Substitutions in an antibody Fv directed at SKN7

The target was the response regulatory domain of transcription factor SKN7 from Chaetomium thermophilum.

Target sequence (residues named without a prefix): RVLLVEDDKTCARIGAKFLSTLDCGVDTAGDGLEAVERINQDSTRFDLIFMDIIMPNMDGVSATAMIRMVSPHVPIIAMTSNIRGEDINTYFQYGMNDVLAKPFTRDNMSRLLRRHL

Starting Fv (heavy chain H: and light chain L:, each numbered sequentially): VH: EVQLVQSGAEVKKPGASVKVSCKASGYISPAVYIHWVRQAPGQGLEWIGGILPGPGLTFYRRKFQGRVTMTADTSTSTVYMELSSLRSEDTAVYYCARQDARSPEEVYWGQGTLVTVSS VL: DVQVTQSPSSLSASVGDRVTITCRSSESLTEKSGYSSLSWYLHKPGKAPQLLIYEGSKRASGVPDRFSGSGSGTDFTLTISSLQPEDFATYYCQQHRSLSPTFGQGTKVEIK

Predicted starting complex, target first:
């Protein structure tokens, strides 16, 4: 079971389709606050989270910090077009485990699923 | 090591409000969650609510919803809990506690603030 | 809301005794990974609470090895293998499955 957190509905649909072809059950959330609410309802539901960084209402770094309060071990993969080393270090400081560069591909998602699952 | 210093004891009449402060010794990062917990005389620990100071998000126990407000001033590393419409059963020692998601093996607590509600 | 209930509510013991306190949750607190969202605290009058056990079984920083936590699912146990004079206190379990944790009612450990 994978949670895909992405505010762009087209990117979310494409990502969900890729994950479906990789034999994943997929839930989607449109922003960080919805993602946190999903985890707050059942912190054990998801085996991995793909988390967009820039979103309305609550960004991915903030959402990750909140999720770590109740689910310290679930893999959280940052989805970002910004892959500078300083920014990536920040993501890891707040509990993210890896990065998926946007625009993402099915192969890149598959690689991350194999690495973390 | 993080230290949390709370404001001093307060005596209030029923119907009044109290605002307790909790100042952390150092930077409050986005991974920090500040809890407020109380203990009334002869009672156990009771969670009141919490605040994520970075985004300013709050979560309150249902029985306190509508009477409690938690705020943060990140520039001074201080969080506040205000409890309104005080009753005698709100007499308790109020604690703040700091949880950092990056260091789950540690929770730091303030020294406690006695709030007494009496006629 | 997830509720946790401790047993016993109080007990009397002597220095050197083995003490066992149980905590039962209304819902499972254990993930597939084996992570459990249950903590144990010690609280003495006039002092702030102190974290003893986190994640069901891990000792917090500076906590002596006479304190151990065990259990999974809905049933958890705090064990003190040999009580010391400083261990006479009230002990609380706390579930944190969500961002709105709850404490058990407490177990007071008194000197016999």

Every structure here, and every gain, loss or lack of change in binding, was computed rather than measured.

1. The first mutant combined L:S37M and L:H96R. L:Ser37 had no stable contact with the target, and L:His96 only grazed Met69 and Val70. The pair was expected to strengthen the complex slightly, and it became the baseline, the design on which mutants were built until one improved on it. L:Met37 packed against Val70 and Pro72, while L:Arg96 stayed marginal. Covering that nonpolar patch may have helped, though neither substitution was tried alone.

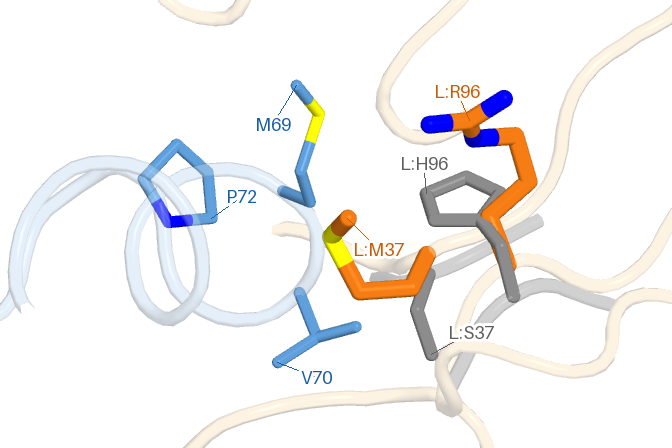
L:S37M and L:H96R with Met69, Val70 and Pro72, showing old side chains in gray, new ones in orange and target residues in blue. The close-ups each come from a single predicted structure, whose polar contacts are dashed; only those that persist from model to model count as bonds in the text.

2. Next came L:Y35W, L:R96W and L:L99W. L:Tyr35 lay against His73, L:Arg96 brushed Met69 and Val70, and L:Leu99 packed against both while its backbone hydrogen-bonded to Asn40. Relative to the baseline, the trio was likely detrimental to binding. L:Trp35 hydrogen-bonded to His73 and L:Trp99 reached Val36, Met66 and Ile67, but L:Met37 lost Val70 and Pro72. Three bulky rings may have crowded out useful packing.

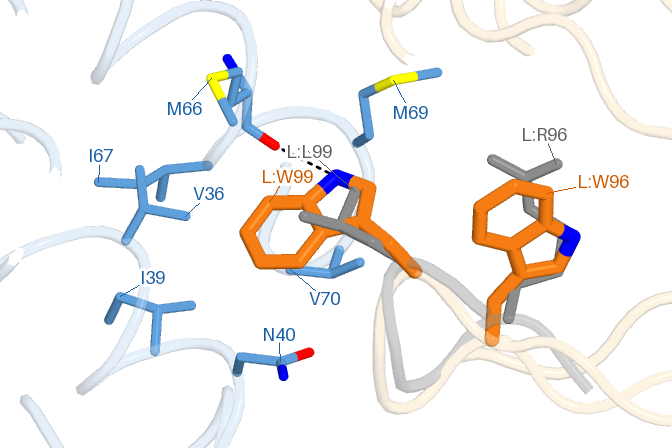
L:L99W and L:R96W with the target's Val36, Asn40, Met66, Ile67, Met69 and Val70.

3. L:E31S and L:K32S replaced a glutamate that skimmed Ser43, Thr44, Val70 and Ser71, and a lysine salt-bridged to Asp47. This sequence was predicted to bind about as tightly as the baseline. L:Ser31 rested on Thr44, and L:Ser32 hydrogen-bonded to Asp47. That bond, with new ones elsewhere to Met69 and His73, perhaps made up for the lost charge pair.

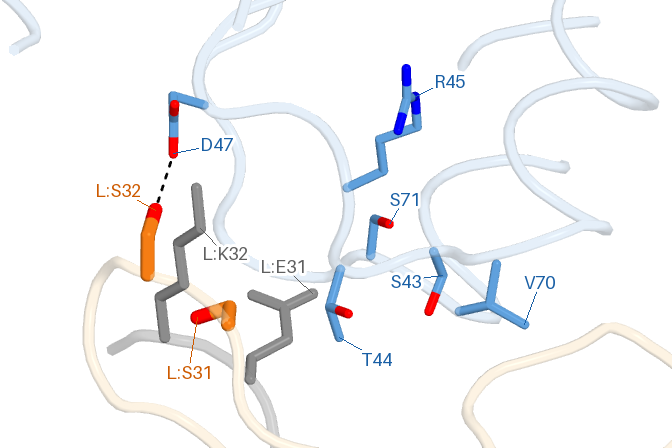
L:K32S and L:E31S with the target's Ser43, Thr44, Asp47 and Ser71.

4. L:K58N changed a lysine in faint contact with His73. It was expected to leave the complex essentially unchanged. The asparagine found no lasting contact, suggesting that this peripheral position contributed little.

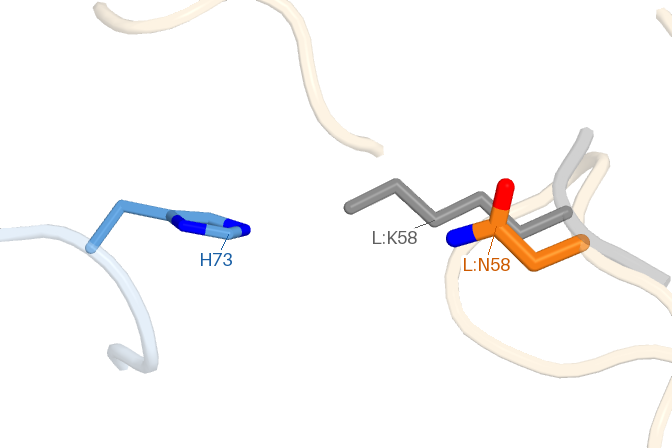
L:K58N with the target's His73.

5. H:S29Y altered a serine that grazed Tyr94, and L:R97D reversed a charge paired with Asp42. Together they were likely neutral for binding. H:Tyr29 had no stable partner, while L:Asp97 hydrogen-bonded to Ser43. The Asp42 salt bridge therefore seemed replaceable.

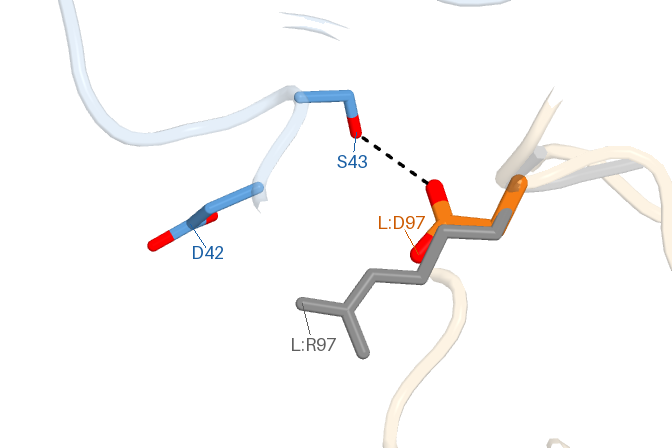
L:R97D with the target's Asp42 and Ser43.

6. H:Y33F removed the hydroxyl from a ring resting on Met69. The mutant was modelled as binding with much the same tightness. The phenylalanine kept Met69 and added Met66, so the ring was probably what these methionines needed.

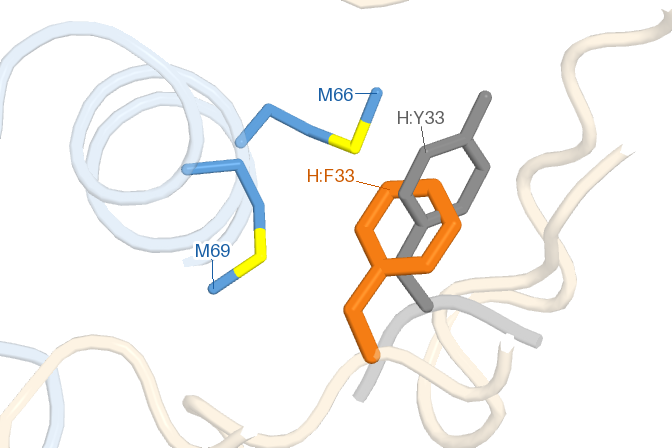
H:Y33F with the target's Met66 and Met69.

7. H:A31I, L:M37V and L:S98T came together. H:Ala31 touched Tyr94, L:Met37 covered Val70 and Pro72, and L:Ser98 skimmed Asn40 and Val70. The complex was expected to remain about as strong. H:Ile31 added Ala65, L:Val37 gave up Val70, and L:Thr98 stayed marginal. Packing gained by one chain may have balanced packing lost by the other.

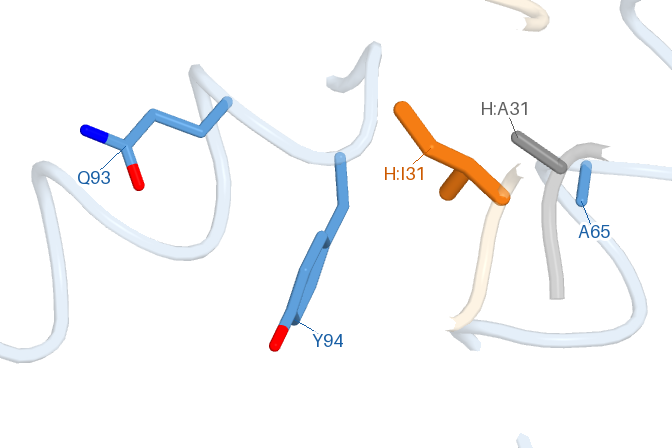
H:A31I with the target's Ala65, Gln93 and Tyr94.

8. H:P30G removed a proline that leaned on Tyr94. The substitution was likely neutral for binding. Glycine only brushed Ala65 and Tyr94, but new contacts elsewhere, including a hydrogen bond from H:Arg102 to the Phe92 backbone, may have compensated.

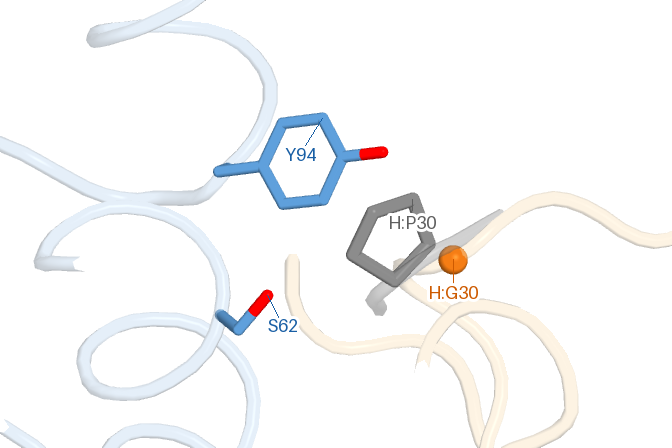
H:P30G with the target's Ser62 and Tyr94.

9. H:Y33F returned alongside H:L57A. The tyrosine contacted Met69, and the leucine contacted Leu33 and Met66. Predicted binding was about as tight as before. H:Phe33 held Met69, and H:Ala57 kept Met66 but lost Leu33. Nearby H:Leu52 and H:Pro55 settled against Ser62, possibly offsetting the shorter side chain.

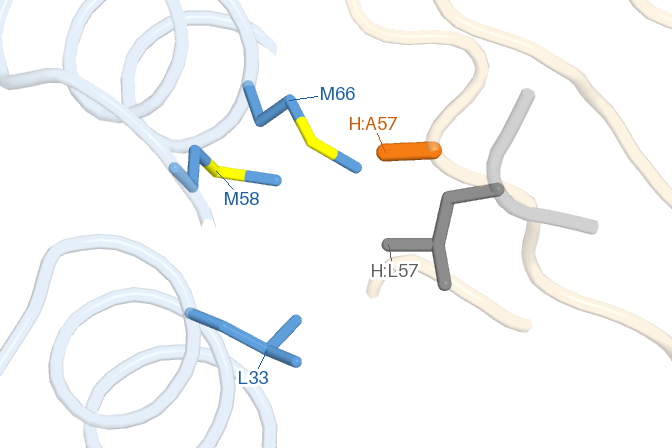
H:L57A with the target's Leu33, Met58 and Met66.

10. H:S29W and L:E55M replaced the serine at the edge of Tyr94 and a glutamate hydrogen-bonded to His73. The pair was expected to weaken the complex. H:Trp29 packed against Tyr94 as H:Pro30 lost it, and L:Met55 traded the hydrogen bond for contact with Pro72. Both lost interactions had also vanished in mutant 5 without a predicted penalty, so those losses alone did not explain the result.

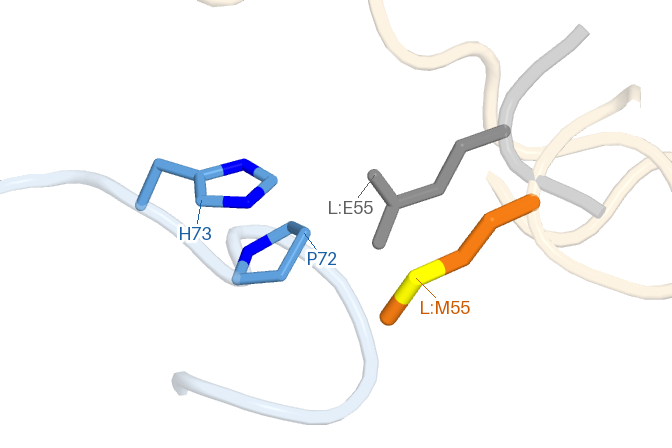
L:E55M with the target's Pro72 and His73.

11. L:R97F put an aromatic ring in place of the arginine paired with Asp42. It was likely to be slightly detrimental to binding. The phenylalanine lay against Asp42 and Arg45, and the binder shifted, separating H:Leu52 from Met66 and L:Met37 from Val70. Since aspartate had been tolerated here, this disturbance seemed a better explanation than the missing salt bridge.

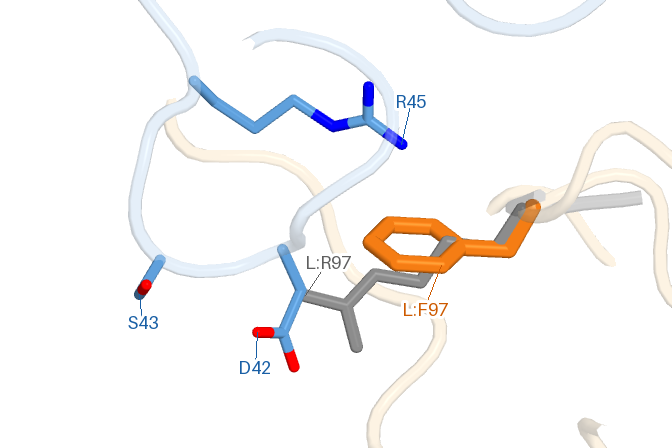
L:R97F with the target's Asp42, Ser43 and Arg45.

12. H:A31N and L:S98I changed the alanine on Tyr94 and the serine skimming Asn40 and Val70. This sequence was predicted to bind with similar tightness. H:Asn31 kept Tyr94 and hydrogen-bonded to the Gln93 backbone, while L:Ile98 hardly engaged. The new bond may only have repaid the cost of taking an amide out of water.

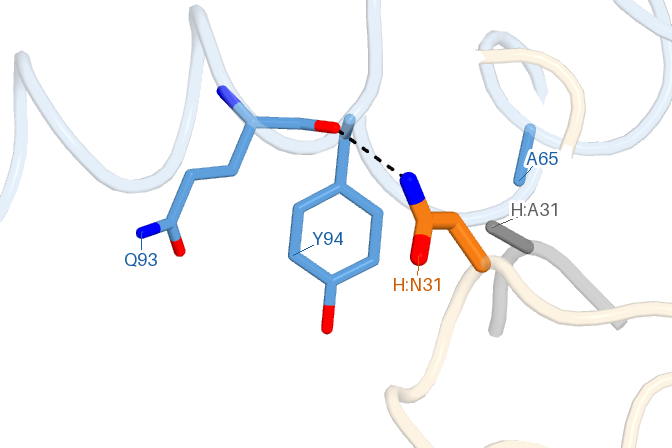
H:A31N with the target's Ala65, Gln93 and Tyr94.

13. H:A31M, H:G54V and L:R97K followed. H:Ala31 touched Tyr94, H:Gly54 had no stable partner, and L:Arg97 paired with Asp42. The trio was expected to strengthen the complex slightly and became the baseline. H:Met31 spanned Ala65, Arg68 and Tyr94, H:Val54 made no lasting contact, and L:Lys97 merely grazed Ser43 and Val70. Methionine's flexible, nonpolar reach was a plausible cause, although its share could not be separated from the others'.

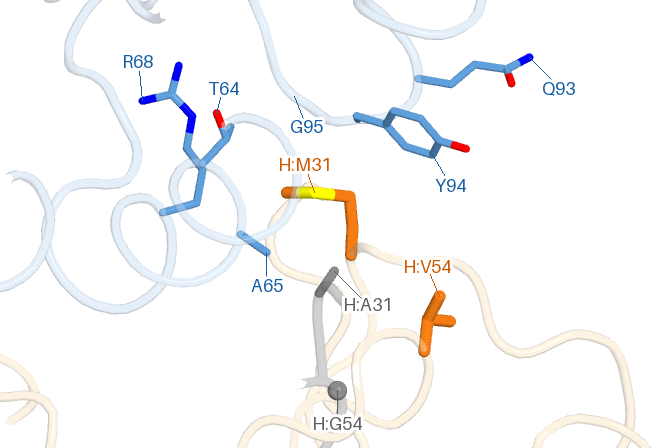
H:A31M and H:G54V with the target's Ala65, Arg68 and Tyr94.

14. The next mutant carried H:M31Q, L:E31L and L:K32H. H:Met31 covered Ala65, Arg68 and Tyr94, and L:Glu31 hydrogen-bonded to Ser43. L:Lys32 bonded to the Thr44 and Arg45 backbones and paired with Asp47. The combination was likely detrimental to binding. H:Gln31 kept Tyr94 and bonded to the Gln93 backbone but lost Ala65 and Arg68. L:Leu31 moved to Pro72, and L:His32 held Thr44 and Asp47 without a salt bridge. Reduced packing and weaker polar anchoring could both have contributed.

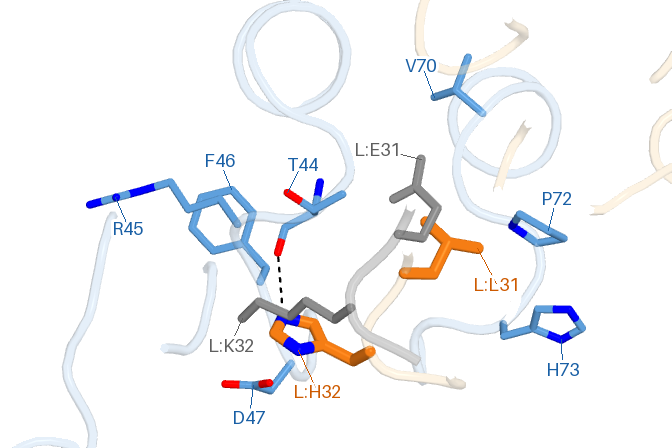
L:K32H and L:E31L with the target's Thr44, Arg45, Asp47 and Pro72.

15. H:P55Y enlarged a residue that just reached Ser62. The mutant was computed to bind about as tightly as the baseline. Tyrosine met Leu33, Asn57 and Met58, but the binder shifted, and H:Pro30, H:Leu52 and H:Leu57 each lost a contact. Gains and losses apparently cancelled.

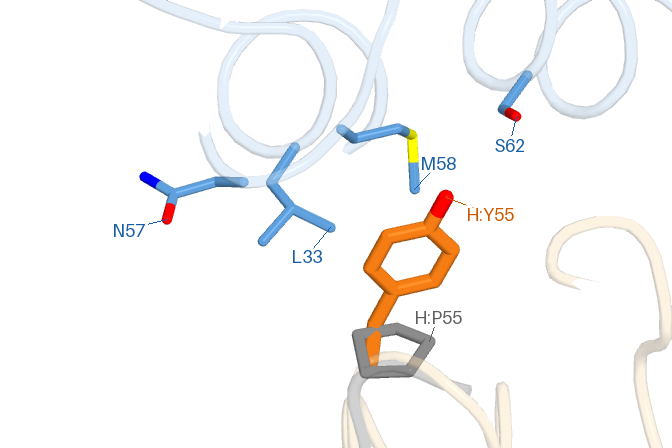
H:P55Y with the target's Leu33, Asn57, Met58 and Ser62, the old binder overlaid on the new pose.

16. H:Y33F was now paired with L:M37V, changing the ring on Met69 and the methionine on Val70 and Pro72. The pair was expected to weaken the complex. H:Phe33 retained Met69, but L:Val37 scarcely reached either partner. Because H:Y33F alone had seemed neutral on the earlier baseline, the short valine was the likelier cause, though mutant 7 had tolerated it in different company.

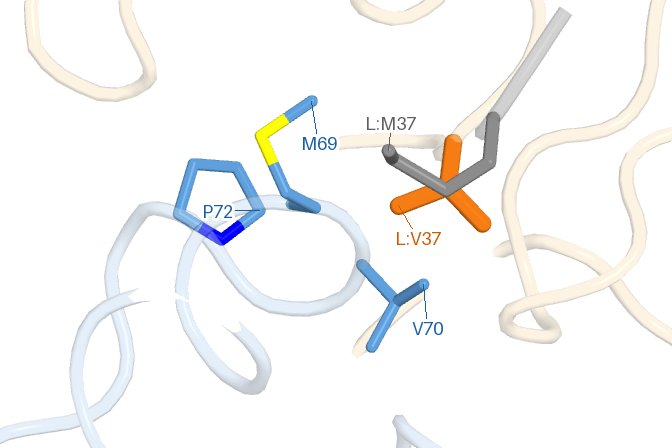
L:M37V with the target's Met69, Val70 and Pro72.

17. H:Q99V, L:K32H and L:M37I came next. H:Gln99 brushed Met69, L:Lys32 engaged Thr44, Arg45 and Asp47, and L:Met37 covered Val70 and Pro72. Relative to the baseline, the set was likely detrimental to binding. H:Val99 had no stable contact, L:His32 swapped the salt bridge for a hydrogen bond, and both L:Ile37 and L:Tyr35 lost Pro72. Shorter side chains probably loosened this region, with no single substitution clearly responsible.

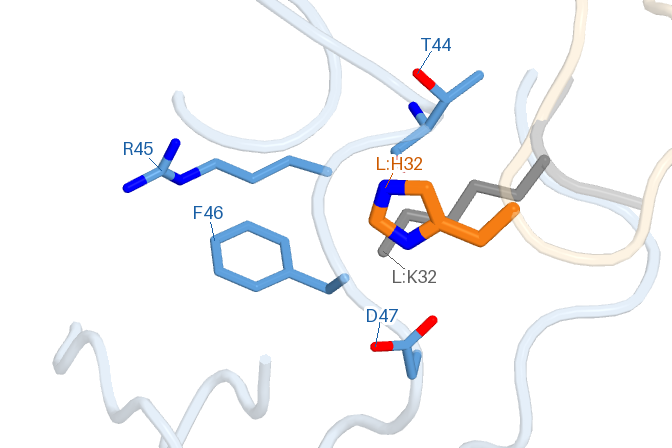
L:K32H with the target's Thr44, Arg45, Phe46 and Asp47.

18. H:F59L replaced a ring that lay against Met66. This sequence was predicted to bind more tightly and became the baseline. The leucine made no lasting contact with the target, so the contacts did not explain the gain.

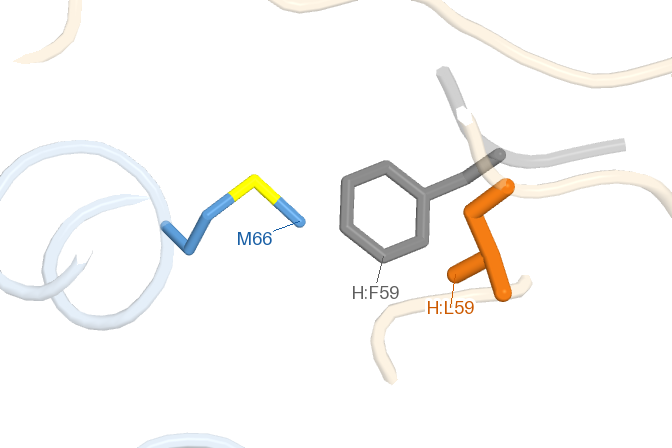
H:F59L with the target's Met66.

19. L:E31N changed a glutamate that touched Ser43 and hydrogen-bonded to it. It was expected to leave the complex about as strong. The asparagine rested on Thr44 instead, as serine had, suggesting that this position did not need a negative charge.

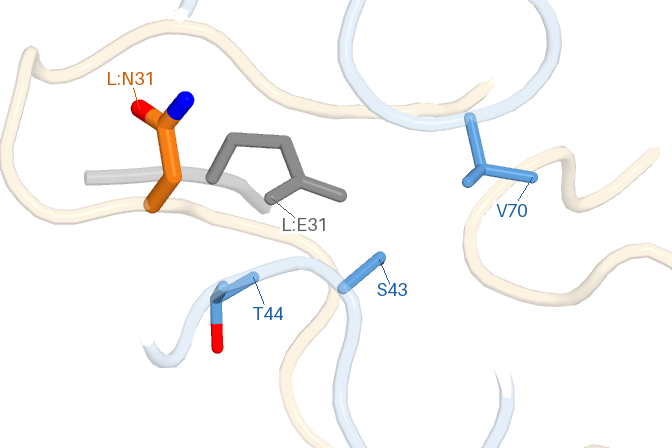
L:E31N with the target's Ser43, Thr44 and Val70.

The best design overall was mutant 18, carrying H:A31M, H:G54V, H:F59L, L:S37M, L:H96R and L:R97K. It was predicted to be far better than the starting Fv, with moderate confidence in its modelled interface.

Final sequence: VH: EVQLVQSGAEVKKPGASVKVSCKASGYISPMVYIHWVRQAPGQGLEWIGGILPVPGLTLYRRKFQGRVTMTADTSTSTVYMELSSLRSEDTAVYYCARQDARSPEEVYWGQGTLVTVSS VL: DVQVTQSPSSLSASVGDRVTITCRSSESLTEKSGYSMLSWYLHKPGKAPQLLIYEGSKRASGVPDRFSGSGSGTDFTLTISSLQPEDFATYYCQQRKSLSPTFGQGTKVEIK

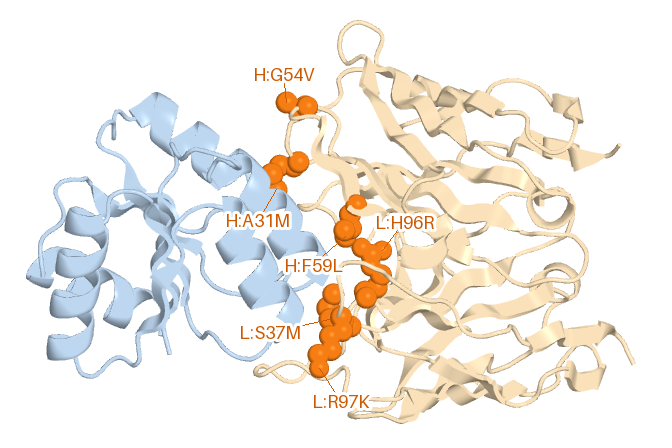
The whole final complex, with the target in pale blue, the binder in pale orange and side chains that differ from the start as orange spheres.

The predictions favored nonpolar coverage of the target from Ala65 to Pro72, and of Tyr94. Long, flexible methionines seemed to suit two sites, L:Met37 over Val70 and Pro72 and H:Met31 against Ala65 and Tyr94, although each arrived with other substitutions. H:Leu52, L:Leu99 and an aromatic ring at H:33 covered Met66, Met69 and Val70, and L:Tyr35 lay on Pro72 and His73. At H:59, leucine was preferred to phenylalanine.

Around that core, the favored design kept polar partners: L:Lys32 for Asp47, L:Glu55 for His73 and L:Glu31 for Ser43. These allowed some latitude, since serines at L:31 and L:32 were tolerated, and the salt bridge to Asp42 appeared dispensable.

The predictions argued mildly against phenylalanine at L:97, and more plainly against combinations that brought in tryptophans or put histidine at L:32. Shorter, branched residues at L:37 were also suspect. Extra contacts tended to bring no predicted benefit when they displaced packing that was already there.